A single tryptophan, the only one in its chain, sits among helical residues at one side of the site considered here. The target is a MarR family transcriptional regulator from Actinomycetes, and the binder a 78-residue helical minibinder. All structures and binding effects below were computed, and none was measured in a laboratory.

Target sequence: MSEQTPREQLIAAVMAEVAAFQDGTDEVDEAAAARLGLNRTDLRCLSILSRTGPLTAGQLATAAGLTAGAITTVVDRLARAGYVQRVRDEQDRRRVTVEVTEEAAARFDEIWGPVGQASYQKLSRRSDAELRAIREFLQEGRKLQMEHAAQIRDDATAATSTRRGADS

Starting binder: DDDDDDEARIETFKALLERGDEQAIYNFLARLNFARRFGGPPSVVREIVRRAEEYLPRFRSRRLRRRVIAVLERLRRR

The starting binder, the first baseline, used mainly helices 2 and 4. Its Phe34 lay against the target's Ser50 and Phe108, while several arginines paired with the target's Glu99 and Asp109.

## Candidate 1: Y26K

The binder's Tyr26, in helix 2, had no steady target contact. Applied to the baseline, Y26K was predicted to disfavor binding. The variant could not be placed confidently, and no lost contact explained why.

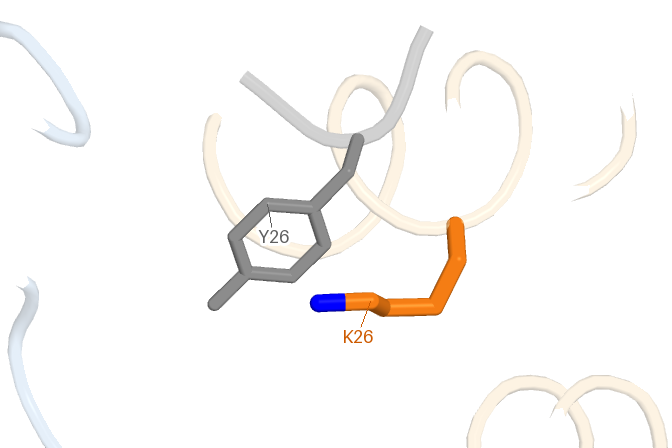
Y26K, with the old side chain gray and the new one orange; target residues, blue elsewhere, are too distant to be drawn. In every panel, a dashed line is a polar contact in that particular model; the description keeps to bonds found in a majority of the models.

## Candidate 2: D5V/N33K/G40K/A70L

The binder's Asp5 formed a salt bridge with target Arg135, and its Ala70 packed against target Glu102. Its Asn33 and Gly40 only grazed the target's Asp109 and Tyr120, respectively. The modelled result was a loss relative to the baseline, with no reliable pose. Removing the salt bridge may have contributed, but no swap was isolated.

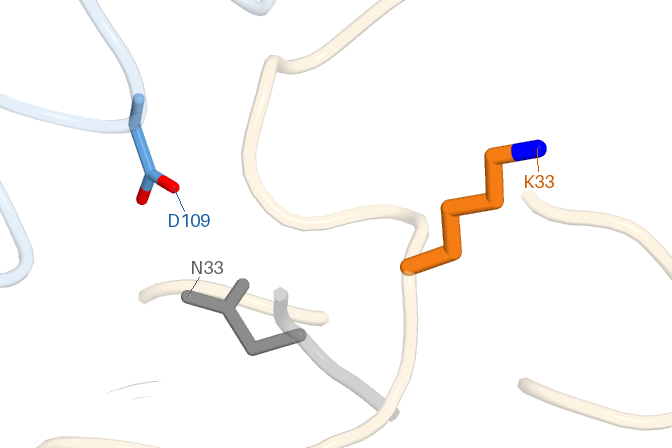
N33K laid onto the earlier pose, beside target Asp109.

## Candidate 3: R31Y

The binder's Arg31, in helix 2, rested against target Arg51. The prediction for R31Y was a loss of affinity. No convincing complex emerged; perhaps a rigid ring fitted poorly where a flexible chain had lain.

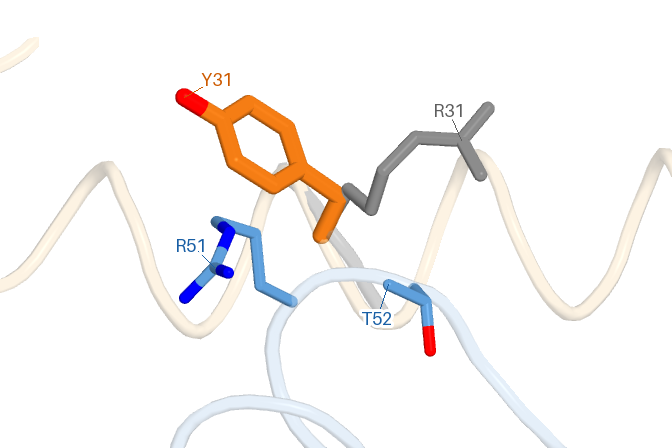
R31Y laid onto the earlier pose, with target Arg51 and Thr52.

## Candidate 4: A30L/N33M/F34Y

In binder helix 2, Ala30 just brushed target Ser50, Asn33 brushed target Asp109, and Phe34 packed against target Ser50 and Phe108. With these swaps, predicted affinity climbed, and this became the baseline.

Leu30 reached the target's Val100 and Glu102, Met33 its Ala105 and Asp109, and Tyr34 added its Arg51 to the old contacts. The larger side chains probably filled the interface better, though they could only be credited together. Elsewhere, binder Gln23 gained a hydrogen bond to target Glu99, while binder Arg37 and Phe38 lost their earlier partners.

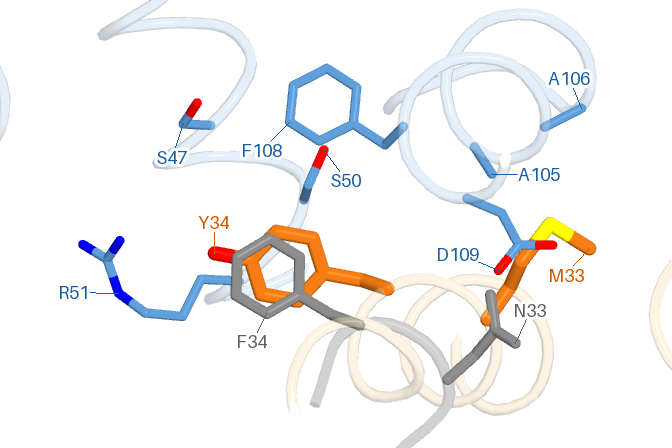
F34Y and N33M among target Ser50, Arg51, Ala105, Phe108 and Asp109.

## Candidate 5: P41K

The binder's Pro41, in the loop after helix 2, lay against target Tyr120. With P41K, the binder was expected to grip far more loosely than the baseline. Its placement became uncertain, plausibly because proline had both stiffened the loop and offered a compact surface to the aromatic ring.

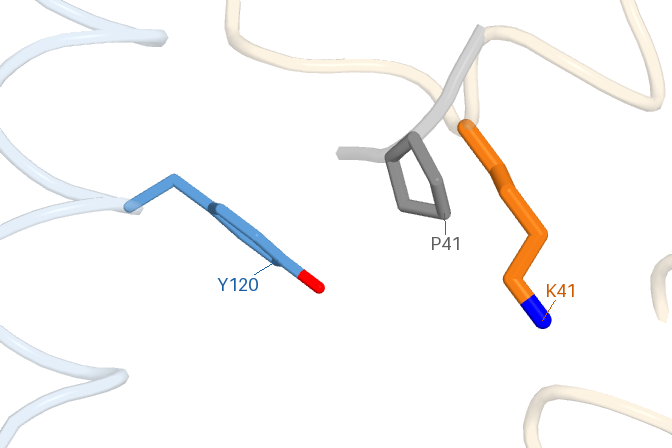
P41K laid onto the earlier pose, beside target Tyr120.

## Candidate 6: Y34A/R36A/R37S/G40A

The binder's Tyr34 contacted target Ser50, Arg51 and Phe108. Its Arg36 paired with target Asp109, its Arg37 leaned on target Trp112, and its Gly40 backbone hydrogen-bonded to target Gln117. These swaps were expected to make binding neither stronger nor weaker, and they were not kept.

The pose shifted. Ala34 touched target Ser50 and Ala105, Ser37 stayed on target Trp112, and Ala36 and Ala40 had no steady partners. Binder Pro42 picked up target Tyr120, so resettling may have offset the losses.

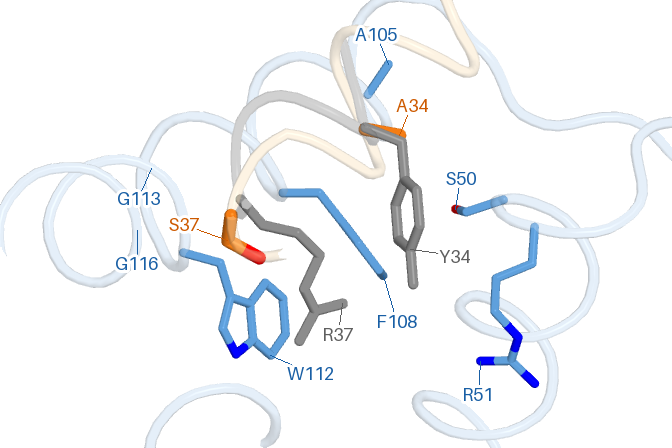
Y34A and R37S near target Ser50, Ala105, Phe108 and Trp112.

## Candidate 7: R67Y

The binder's Arg67, in helix 4, packed against target Glu102. R67Y was predicted to disfavor binding strongly. It yielded no dependable pose, possibly because it removed a positive charge beside acidic target residues.

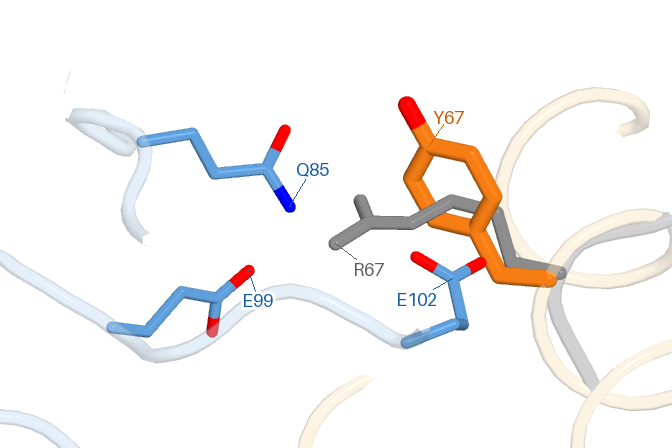
R67Y laid onto the earlier pose, with target Gln85, Glu99 and Glu102.

## Candidate 8: R67E

R67E replaced the same binder arginine, on target Glu102, with an acid. The computed result was a large loss, again without a trustworthy pose. Carboxylates repel one another, but since neutral tyrosine also fared badly, losing the arginine was the likelier common cause.

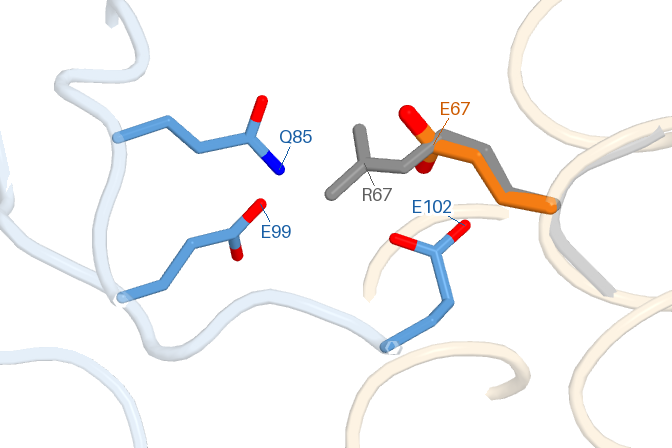
R67E laid onto the earlier pose, with target Gln85, Glu99 and Glu102.

## Candidate 9: Q23R

The binder's Gln23, in helix 2, hydrogen-bonded to Glu99 on a target strand. For Q23R the prediction was a gain of affinity, and the swap joined the baseline. Arg23 formed a salt bridge with that glutamate and lay across target Val87. Arginine probably suited the spot by offering both a charged tip and an aliphatic stem.

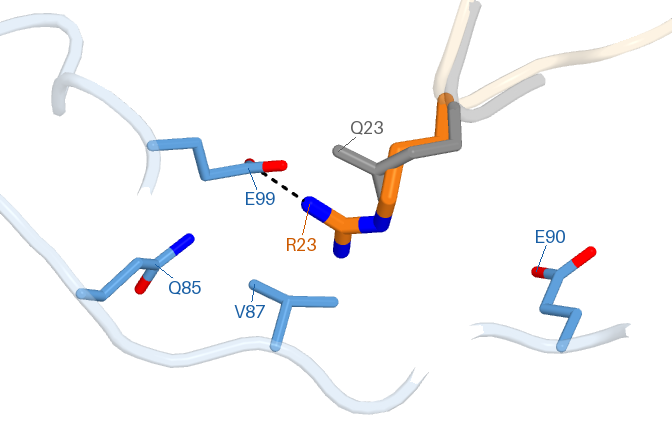
Q23R with target Gln85, Val87, Glu90 and Glu99.

## Candidate 10: R23Q/N27Q/R31K/R78L

The binder's Arg23 engaged target Val87 and Glu99, and its Asn27 target Pro54 and Glu99. Its Arg31 covered target Arg51, Thr52 and Gly53, and its Arg78 paired with target Asp109. With these swaps, modelled affinity fell steeply, and the pose was unresolved. Undoing the favorable Arg23 likely mattered, although the other three swaps could have added to the loss.

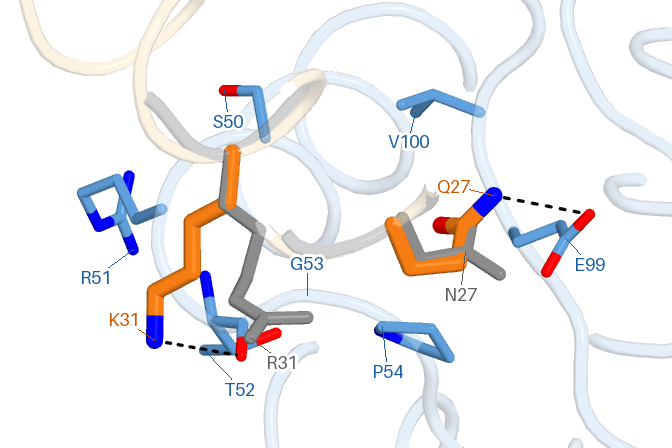
R31K and N27Q near target Arg51, Thr52, Pro54 and Glu99.

## Candidate 11: D1S/R9Y/Y26K/R37N

The binder's Asp1 and Arg9 had no steady partners, its Tyr26 skimmed target Glu99, Thr101 and Glu102, and its Arg37 rested on target Trp112. The variant was predicted to grip more tightly, and all four swaps were carried forward.

Ser1 and Tyr9 made no lasting contact. Lys26 bridged target Glu99 and Glu102, while Asn37 hydrogen-bonded to target Asp109 and packed against target Trp112 and Gly113. Binder Phe38 also reached that tryptophan, and binder Pro42 replaced Pro41 on target Tyr120. Y26K alone had scored worse on the starting binder, so any benefit presumably depended on the intervening or accompanying swaps.

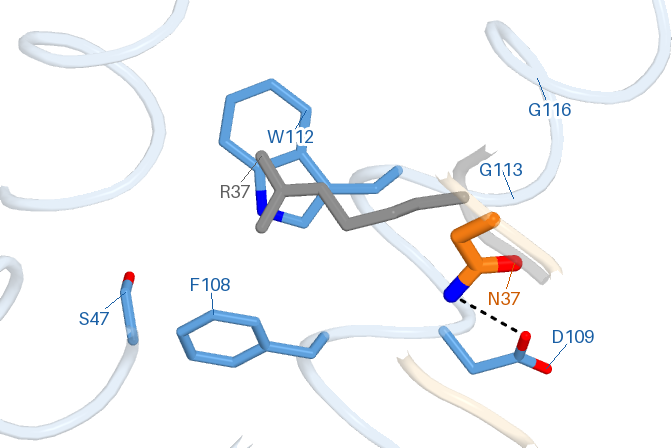
R37N with target Phe108, Asp109, Trp112 and Gly113.

## Candidate 12: R23Y

The binder's Arg23 still contacted target Val87 and Glu99. R23Y was expected to make binding much weaker. In a different pose, Tyr23 hydrogen-bonded to target Val87 and Thr97 and packed against target Arg88, Asp89 and Arg95 as well. These contacts apparently could not replace the salt bridge and the original arrangement.

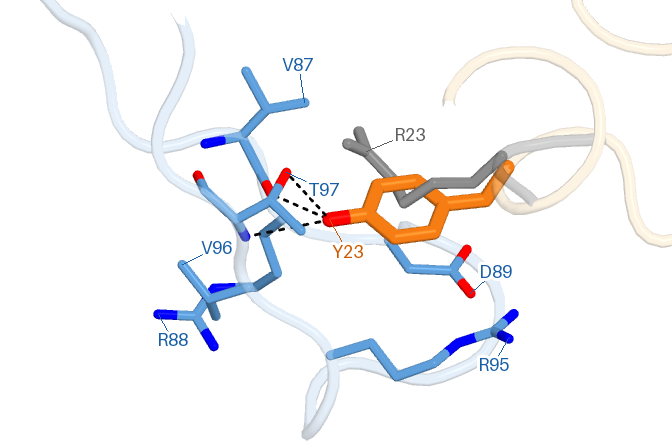
R23Y, with the old binder laid onto the new pose, near target Val87, Arg88, Asp89, Arg95 and Thr97.

## Candidate 13: R63D

The binder's Arg63, in helix 4, no longer had a steady target contact. R63D was predicted to favor binding and entered the baseline. Asp63 had no partner either, so the contacts did not explain the gain.

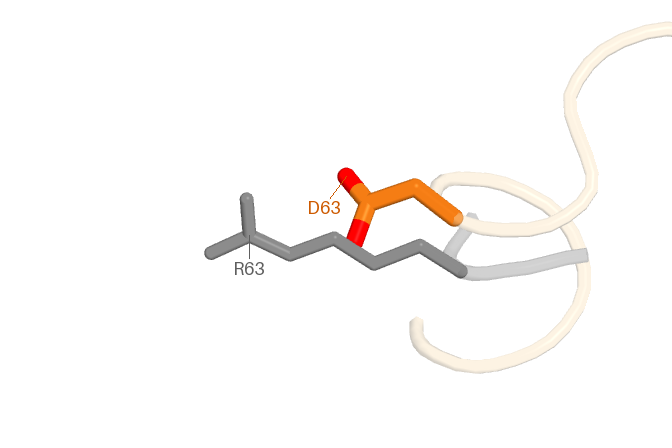
R63D, with no target residue close enough to be drawn.

## Candidate 14: R23Y

R23Y was tried on the updated baseline, where binder Arg23 retained target Val87 and Glu99. The modelled result was again a large loss. Tyr23 made the same alternative contacts in an altered pose, reinforcing the inference that the arginine helped fix the binder's position.

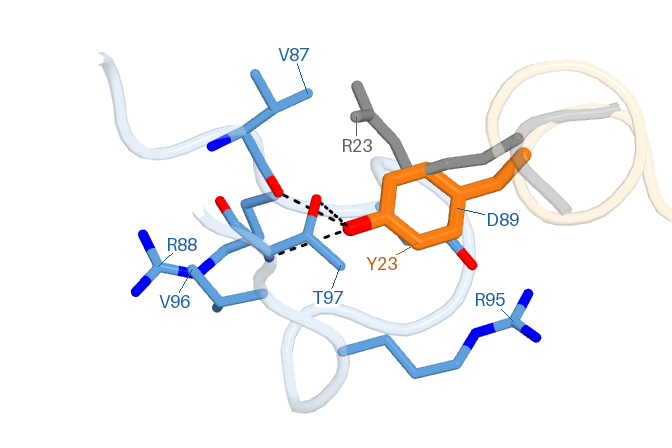
R23Y, with the old binder laid onto the new pose, beside target Val87, Arg95 and Thr97.

## Candidate 15: Y34H/P42D/R67D

The binder's Tyr34 sat against target Ser50, Arg51 and Phe108, its Pro42 against target Tyr120, and its Arg67 now formed a salt bridge with target Glu102. The prediction was a loss of affinity.

His34 kept the tyrosine's partners, but Asp42 had none and Asp67 hardly reached target Glu102. Binder Lys26 also lost both salt bridges. Poorer charge pairing was a plausible cause, though no single swap could be blamed.

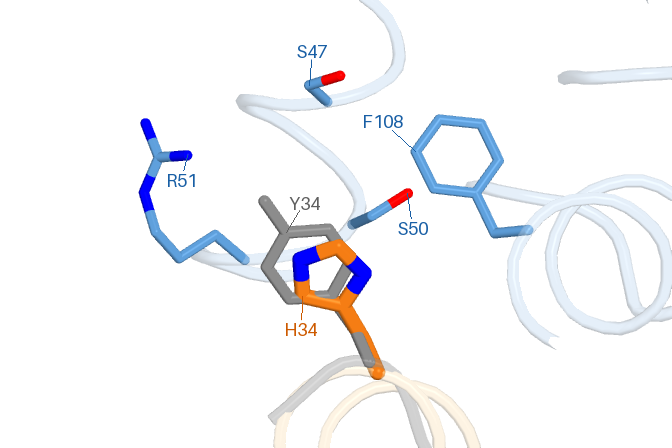
Y34H with target Ser47, Ser50, Arg51 and Phe108.

## Candidate 16: Y34I

Y34I alone replaced the binder ring that spanned target Ser50, Arg51 and Phe108. Predicted affinity slipped. Ile34 kept the serine and phenylalanine but exchanged the arginine for target Ala105. A ring may cover this patch better, although alanine had been tolerated with other swaps and a shifted pose.

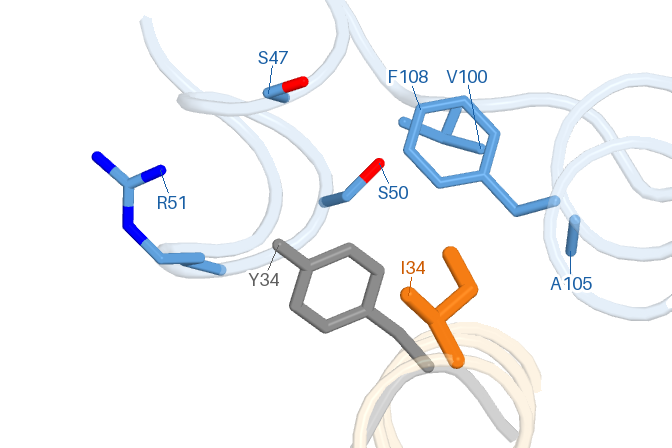
Y34I with target Ser50, Arg51, Ala105 and Phe108.

## Candidate 17: R62P

The binder's Arg62, in helix 4, had no steady target partner. With R62P, the binder was expected to grip about as tightly as the baseline, which stayed unchanged. Pro62 also made no lasting contact, and the start of a helix often tolerates proline.

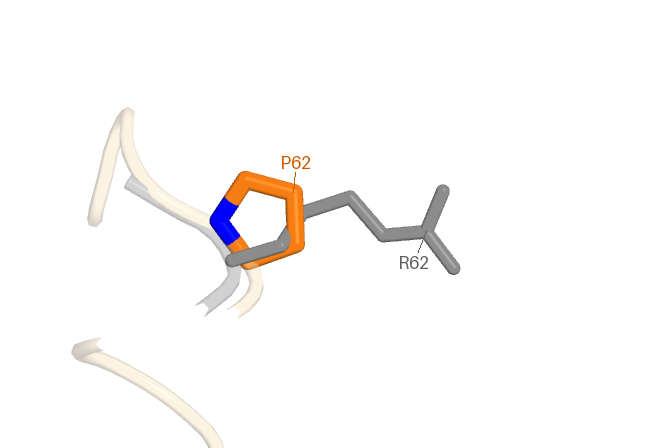
R62P, with no target residue near enough to be drawn.

## Candidate 18: R31Q

The binder's Arg31 packed against target Arg51 and Thr52. R31Q was expected to leave binding strength about the same and was not kept. Gln31 hydrogen-bonded to the backbone of both residues and touched target Gly53. Since tyrosine had fared worse here, flexibility and polarity may have mattered more than charge.

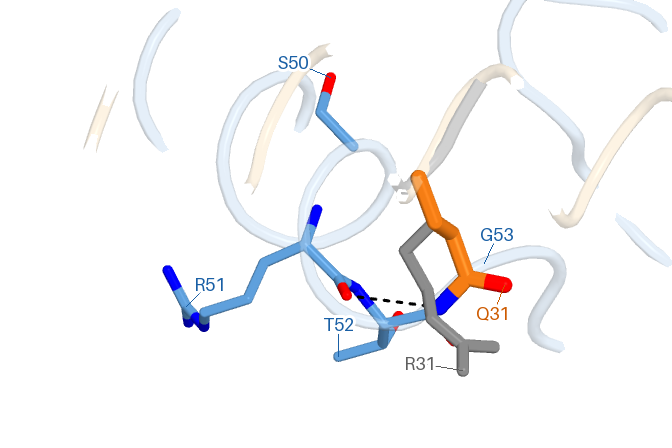
R31Q with target Ser50, Arg51, Thr52 and Gly53.

## The final design

Candidate 13 was the best overall, with a confidently modelled interface and far better predicted binding than the start. It carried D1S/R9Y/Q23R/Y26K/A30L/N33M/F34Y/R37N/R63D.

Final binder: SDDDDDEAYIETFKALLERGDERAIKNFLLRLMYARNFGGPPSVVREIVRRAEEYLPRFRSRDLRRRVIAVLERLRRR

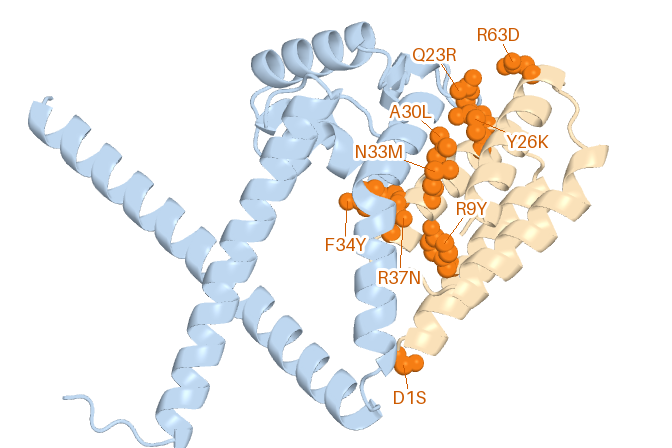
The final complex, with the target pale blue, the binder pale orange and side chains that differ from the start as orange spheres.

The predictions favored a binder whose helix 2 carried most of the interface, with positive charge facing the target's acids. Arginine at binder position 23, on target Val87 and Glu99, and at 67, on target Glu102, had the clearest support. Binder Lys26 and Asn27 reinforced that region, while binder Arg36, Arg74 and Arg78 surrounded target Asp109.

Between those charged patches, the models favored nonpolar bulk at binder positions 30 and 33, over target Ala105, and tyrosine at 34, against target Ser50, Arg51 and Phe108. Binder Asn37 and Phe38 covered target Trp112, and the proline-bearing turn met target Tyr120. The swaps at 26, 30, 33, 34 and 37 were adopted only in groups, so their individual worth remained uncertain. Position 31 accepted either arginine or glutamine.

The predictions argued against tyrosine at binder positions 23, 31 or 67, an acid at 67, isoleucine at 34 and lysine in place of Pro41.